Mutations in an antibody Fv directed at ribosomal protein uL23

The target was large ribosomal subunit protein uL23: MSTDHYRILEKPLITEKSTMMLEDGNRVMFQVKRDANKLQIKQAVEKIFNVTVLDVNTLNVKPRQKRFGRNVGFTKASKKAIVTLKDGDKIDFFEGA

The starting antibody Fv was: VH: QVQLQESGPGLVKPSETLSLTCTVSGFSYIFNIIHWVRQAPGKGLEWLGVISTIGMKLYNTPFTSRLTISVDTSKNQFSLKLSSVTAADTAVYYCARQRHSVLLHWGQGTLVTVSS VL: EIVLTQSPDFQSVTPKEKVTITCRASQSVSKWLHWYQQKPDQSPKLLIKHASTLASGIPSRFSGSGSGTDFTLTINSLEAEDAATYYCQQNYTRRLTFGQGTKLEIK

All structures and effects on binding were computed, and none was measured.

The first candidate had tyrosine in place of HC Phe31 (HC and LC mark the antibody's heavy and light chains, each numbered sequentially). In CDR-H1, the phenylalanine lay against target His5, Tyr6, Lys47 and Ile48, all in helices. The candidate scored above the starting design and became the reference. Tyrosine kept the contacts with His5, Lys47 and Ile48, while LC His50 lost a hydrogen bond to the backbone of target Gly88. The contacts did not explain the gain.

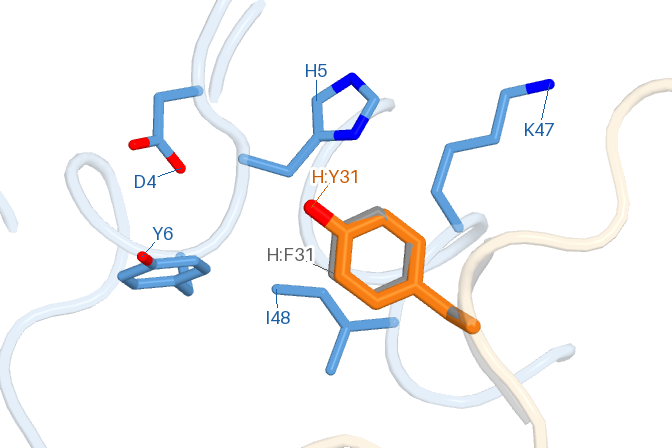
Tyrosine (orange) in place of HC Phe31 (gray), with target His5, Tyr6, Lys47 and Ile48 in blue. In every panel, a dashed line is a polar contact in that particular model; the text follows the consensus of the predictions, so the two can differ.

Aspartate in place of HC Tyr31 exchanged the ring that touched target His5, Lys47 and Ile48 for a short, acidic side chain. The mutation was expected to reduce affinity greatly. Aspartate reached only Lys47, and among several shifts elsewhere, HC Ile54 left target Ile48 and HC Arg97 lost a hydrogen bond to target Asn50. A negative charge near the lysine apparently could not replace the ring's broad surface.

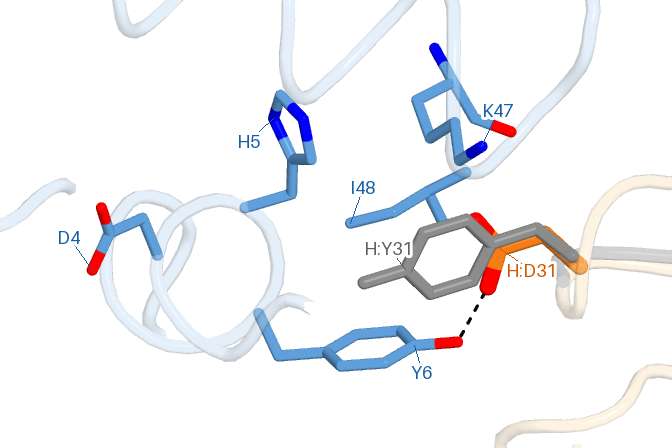
Aspartate in place of HC Tyr31, with target His5, Tyr6, Lys47 and Ile48.

In CDR-L3, tryptophan was put in place of LC Arg94, which rested on target Asp92 and Phe94 and hydrogen-bonded to the backbone of Phe93. This candidate scored far below the reference. The antibody adopted a different pose, with the indole against Phe93 and Phe94. Arginine's hydrogen bond, and its positive charge beside an aspartate, may have helped to align this target loop.

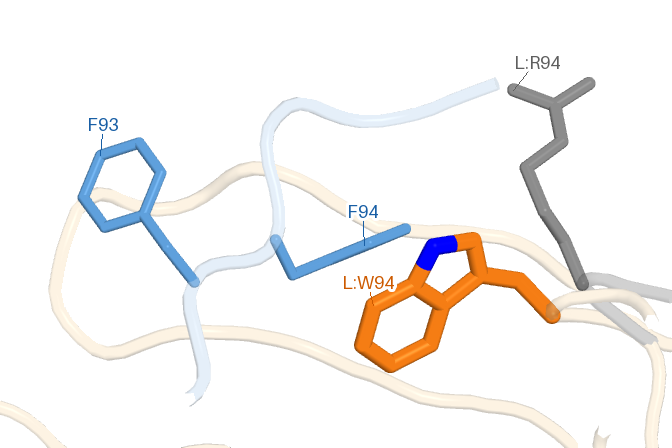
Tryptophan in place of LC Arg94, with target Phe93 and Phe94 and the reference laid onto the candidate's pose.

Glutamine in place of HC Tyr31 offered a neutral amide to the ring's partners, target His5, Lys47 and Ile48. A large reduction in affinity was expected. No reliable model of the complex emerged, but the outcome suggested that losing the ring was costly even when no charge was introduced.

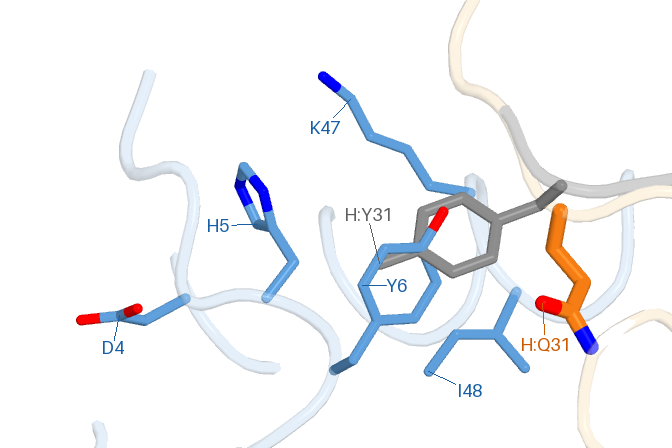
Glutamine in place of HC Tyr31, with target His5, Tyr6, Lys47 and Ile48.

The next candidate carried methionine in place of HC Tyr59, a CDR-H2 residue with no consistent contact with the target. It scored about level with the reference, and tyrosine was retained. Methionine found no lasting partner either, which probably explained why the exchange mattered so little.

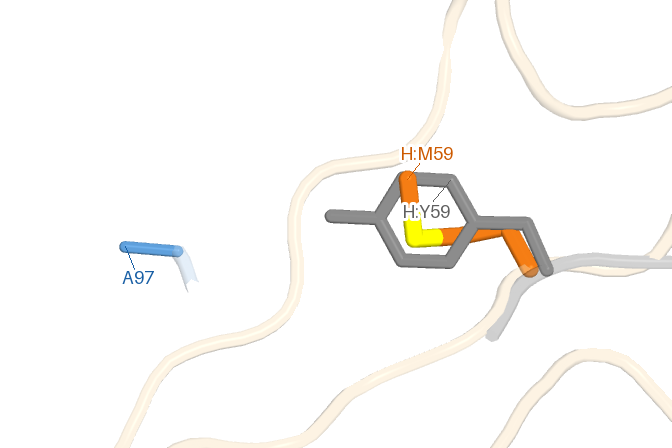
Methionine in place of HC Tyr59, with target Ala97.

One position earlier, aspartate was put in place of HC Leu58, which lay against target Phe94. The candidate scored far below the reference. It could not be placed on the target with confidence. A carboxylate is costly to strip of water and gains little from a phenyl ring, so the likely cause was the loss of a nonpolar partner for Phe94.

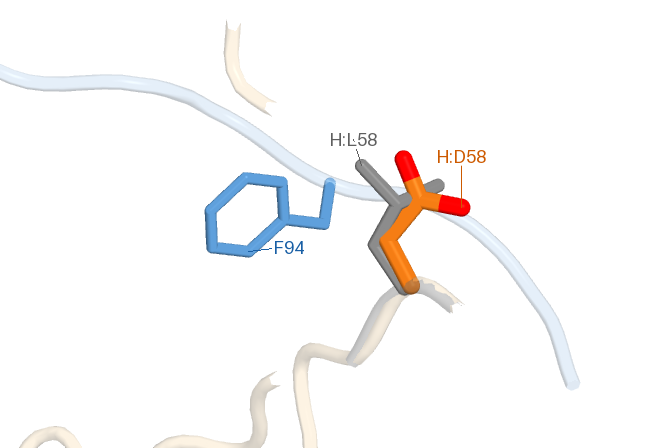
Aspartate in place of HC Leu58, laid onto the reference pose, with target Phe94.

Valine in place of HC Lys57, also in CDR-H2, shortened and neutralized a residue that touched target Ala97. Affinity was expected to stay about the same, and the mutation was not carried forward. Valine still touched Ala97, and its backbone hydrogen-bonded to that of target Glu95, as lysine's had in the starting design. A bond between main chains needs no particular side chain, which may account for the tolerance.

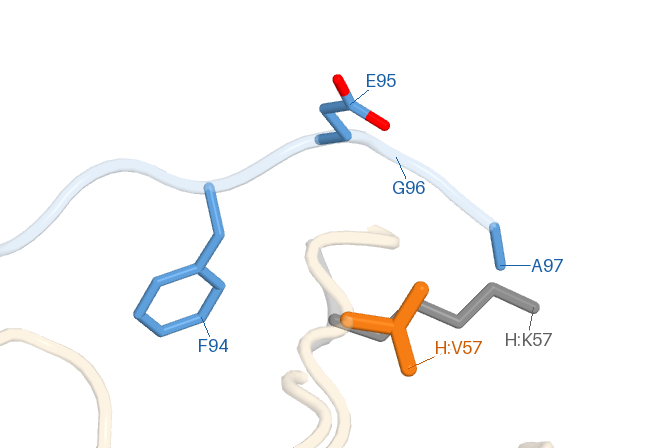
Valine in place of HC Lys57, with target Phe94, Glu95, Gly96 and Ala97.

Lysine was then put in place of HC Val50, another CDR-H2 residue in contact with target Phe94. This mutation was expected to reduce affinity sharply. The prediction gave no dependable binding arrangement. A long, charged side chain probably fitted poorly where a compact hydrocarbon had met the ring. Together with the result at HC position 58, this suggested that Phe94 needed nonpolar neighbors on its heavy-chain side.

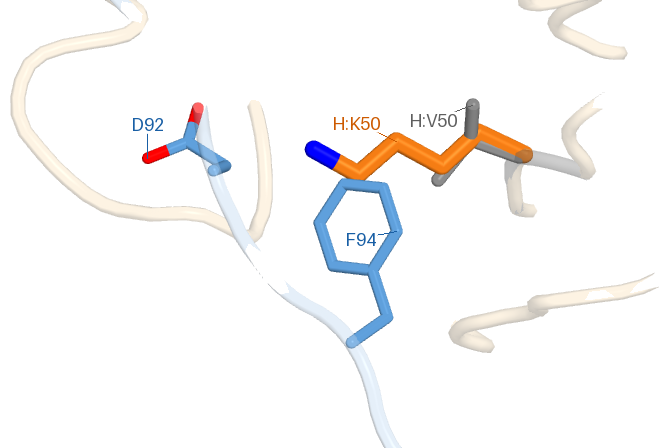
Lysine in place of HC Val50, laid onto the reference pose, with target Asp92 and Phe94.

Histidine in place of HC Tyr31 set a smaller, more polar ring where tyrosine met target His5, Lys47 and Ile48. The candidate scored below the reference. Histidine kept Lys47 and Ile48, lost His5, and both touched and hydrogen-bonded to target Tyr6, while HC Arg99 gained a hydrogen bond to target Asn50. The added bonds seemingly did not make up for the smaller ring, although the penalty was milder than with aspartate or glutamine.

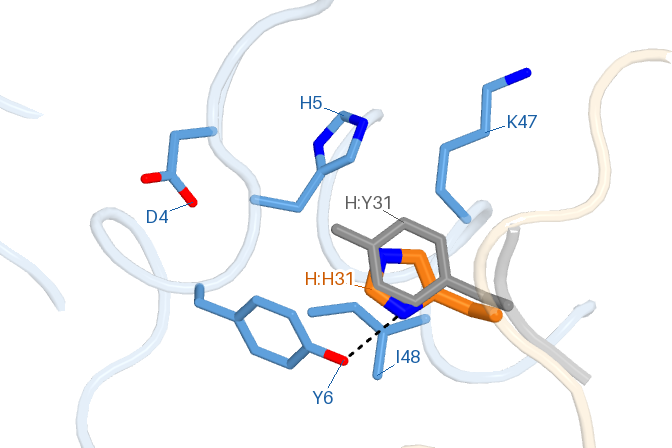
Histidine in place of HC Tyr31, with target His5, Tyr6, Lys47 and Ile48.

Another candidate had aspartate in place of LC Tyr92, a CDR-L3 residue that only grazed target Lys90. It scored far below the reference, and its position on the target was uncertain. So light a contact did not explain so large a loss. The tyrosine may have supported the shape of its own loop, a role that an acid would not fill merely by being near a lysine.

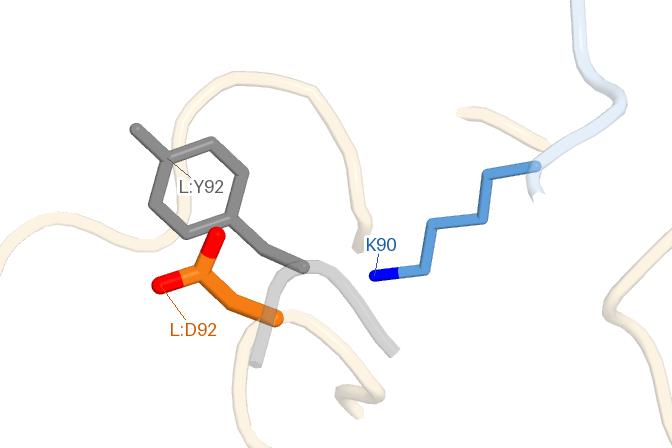
Aspartate in place of LC Tyr92, with target Lys90.

In CDR-L1, leucine was put in place of LC Trp32, whose indole spanned target Gly88, Asp89 and Lys90. Reduced affinity was expected. Leucine touched only Gly88, and HC His100 lost both its packing and its hydrogen bond with target Asp89, although LC His50 regained its bond to the Gly88 backbone. The broad, flat indole probably steadied this loop where both antibody chains could reach it.

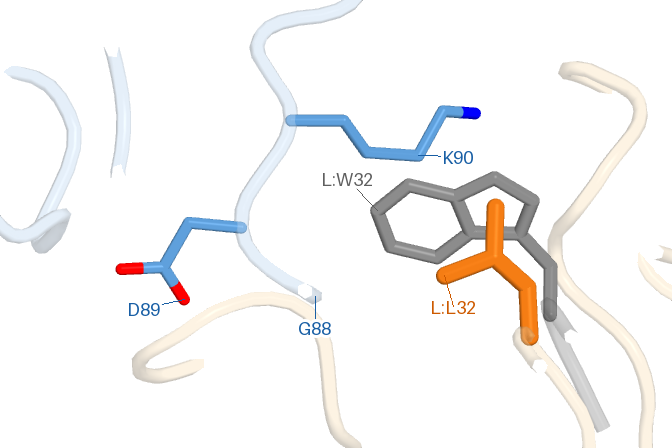
Leucine in place of LC Trp32, with target Gly88, Asp89 and Lys90.

Arginine in place of HC Tyr31 brought a long, basic side chain to the site bordered by target His5, Lys47 and Ile48. The resulting candidate scored far below the reference. The modelled pose changed, leaving the arginine only brushing target Phe94. Repulsion from Lys47 may have added to the cost of removing the ring.

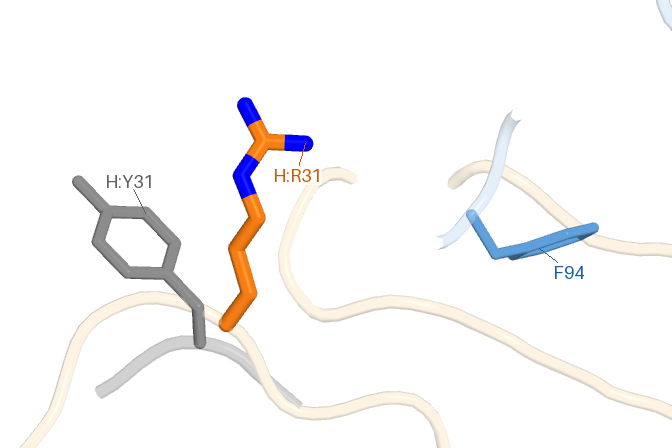
Arginine in place of HC Tyr31, with target Phe94 and the reference laid onto the candidate's pose.

Glutamate in place of HC Tyr31 presented the opposite charge to the same target residues, His5, Lys47 and Ile48. It was expected to reduce affinity, though less severely than arginine. Glutamate touched target Tyr6, Lys47 and Ile48, formed a salt bridge with Lys47, and hydrogen-bonded to Tyr6 and, through its backbone, to Lys47 and Asn50. HC Arg97 lost its own bond to Asn50. Longer reach may explain why glutamate fared better than aspartate, yet the site appeared to favor a large aromatic ring over polar interactions, which must compete with water.

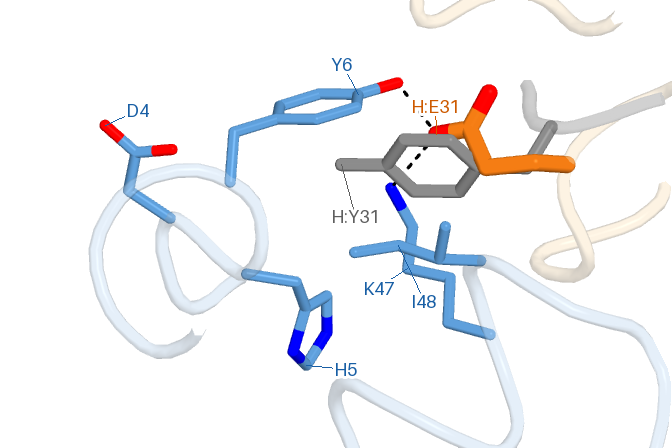
Glutamate in place of HC Tyr31, with target His5, Tyr6, Lys47 and Ile48.

Further along CDR-H1, phenylalanine was put in place of HC Ile33, which sat against target Phe49. This candidate scored below the reference. The ring reached target Phe94 as well as Phe49, but HC Ile54 lost contact with target Ile48, and a hydrogen bond to target Asn50 passed from HC Arg97 to HC Arg99. The extra bulk probably disturbed the neighboring fit.

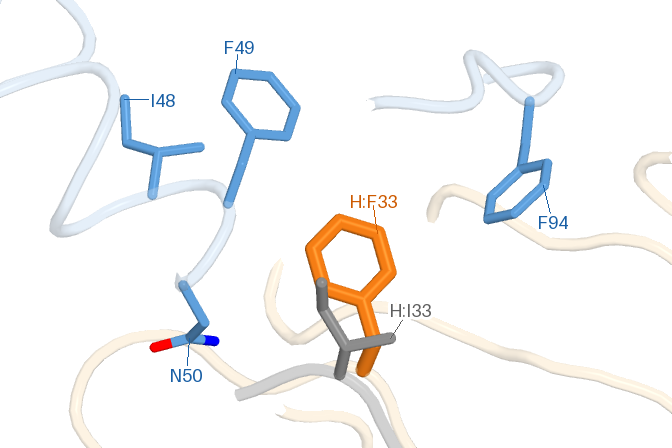
Phenylalanine in place of HC Ile33, with target Ile48, Phe49, Asn50 and Phe94.

Valine in place of HC Ile33 trimmed one carbon from the side chain that met target Phe49. Affinity was expected to fall steeply. No trustworthy pose was obtained, so contacts could not account for the size of the effect. Since a larger and a smaller nonpolar residue both scored below isoleucine, the position seemed sensitive to exact shape.

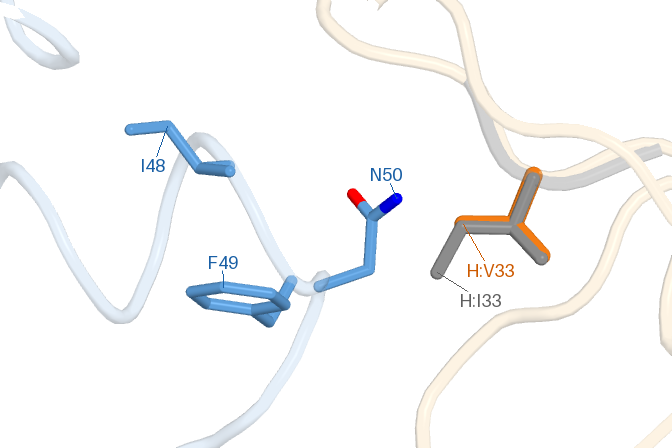
Valine in place of HC Ile33, laid onto the reference pose, with target Ile48, Phe49 and Asn50.

In CDR-H3, serine was put in place of HC Arg99, which made only glancing contact with target Asn50. The candidate scored above the reference and replaced it, carrying HC Tyr31 and Ser99 forward. Serine's contact with Asn50 was just as faint, but HC Ile54 now reached target Phe49. Removing a long, charged side chain with little to grip may have let the surfaces settle together, though the contacts gave only weak evidence.

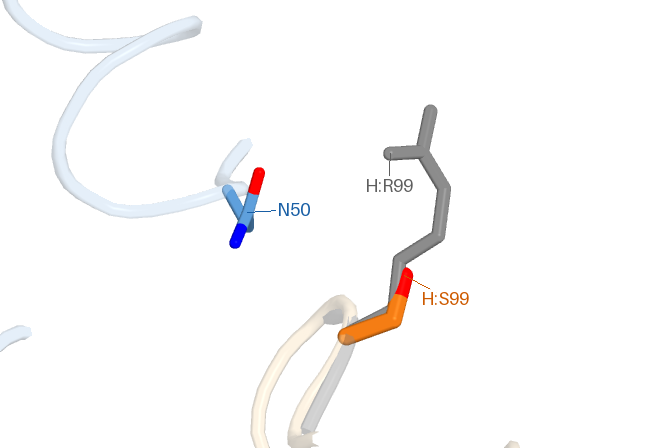
Serine in place of HC Arg99, with target Asn50.

Histidine in place of HC Ser52 enlarged a CDR-H2 residue that had no regular partner on the target. The mutation was expected to enhance affinity, and this candidate became the reference. Histidine lay against target Ile48 and hydrogen-bonded to its backbone. Meanwhile, HC Ile54 gave up target Ile48 and Phe49, and HC Tyr31 lost a contact with target Tyr6 that had varied between models. The imidazole probably bridged a gap that serine was too short to cross.

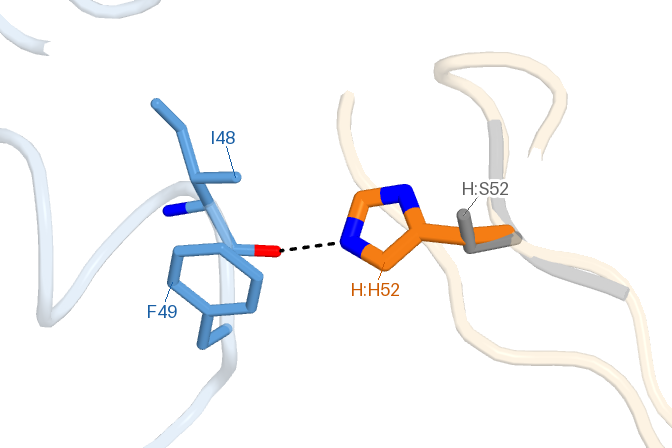
Histidine in place of HC Ser52, with target Ile48 and Phe49.

Tryptophan in place of HC Ser101 enlarged a CDR-H3 residue that hydrogen-bonded to the backbone of target Lys90. The candidate scored far below the reference. Tryptophan kept such a bond and touched target Asp89, Lys90, Ile91 and Asp92, while LC Lys31 gained a salt bridge with target Asp87 and LC His50 bonded to the backbone of target Gly88. However, HC Lys57 lost its backbone bond to target Glu95, LC Trp32 left target Asp89, and LC Arg94 left target Phe94. The indole seemed to act as a wedge, gaining contacts at the expense of better ones.

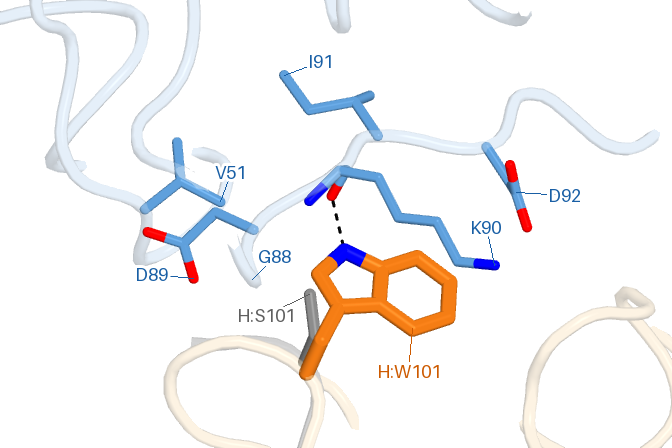
Tryptophan in place of HC Ser101, with target Asp89, Lys90, Ile91 and Asp92.

The best design combined tyrosine in place of HC Phe31, histidine in place of HC Ser52 and serine in place of HC Arg99. It scored far above the starting design, and its interface was predicted with confidence. Its sequence was: VH: QVQLQESGPGLVKPSETLSLTCTVSGFSYIYNIIHWVRQAPGKGLEWLGVIHTIGMKLYNTPFTSRLTISVDTSKNQFSLKLSSVTAADTAVYYCARQSHSVLLHWGQGTLVTVSS VL: EIVLTQSPDFQSVTPKEKVTITCRASQSVSKWLHWYQQKPDQSPKLLIKHASTLASGIPSRFSGSGSGTDFTLTINSLEAEDAATYYCQQNYTRRLTFGQGTKLEIK

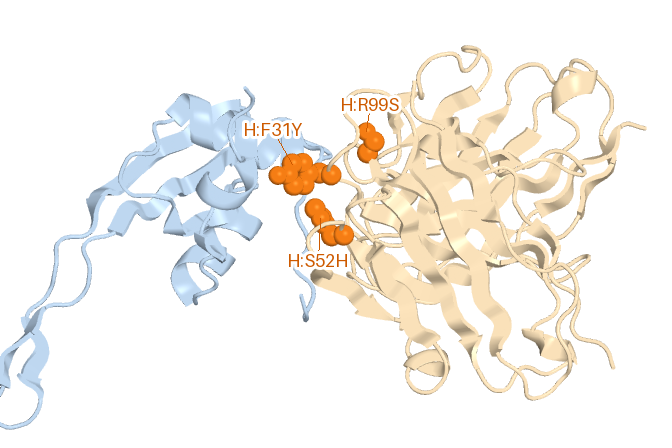
The whole complex, with the target in pale blue, the antibody in pale orange, and the side chains of HC Tyr31, His52 and Ser99 as orange spheres.

On the target's helices, the predictions favored a large aromatic ring at HC position 31, best of all tyrosine, against Lys47 and Ile48. They also favored histidine at HC position 52, within reach of the Ile48 backbone, and isoleucine at HC position 33 against Phe49. Target Phe94 was best served by nonpolar side chains at HC Val50 and Leu58, joined in the model by the untested HC Met56.

Along the target loop from Gly88 to Phe94, the predictions favored the broad ring of LC Trp32, the hydrogen-bonding LC Arg94 and the small HC Ser101. HC His100 and LC Asn91 also made hydrogen bonds there but were never varied. Serine was preferred at HC position 99 and tyrosine at LC position 92 despite scant contact, whereas HC positions 57 and 59 each tolerated the one mutation tried. The predictions disfavored charge in the nonpolar patch around target Phe94, loss of the aromatic rings at HC position 31 and LC positions 32 and 92, and added bulk that gained contacts by displacing existing ones.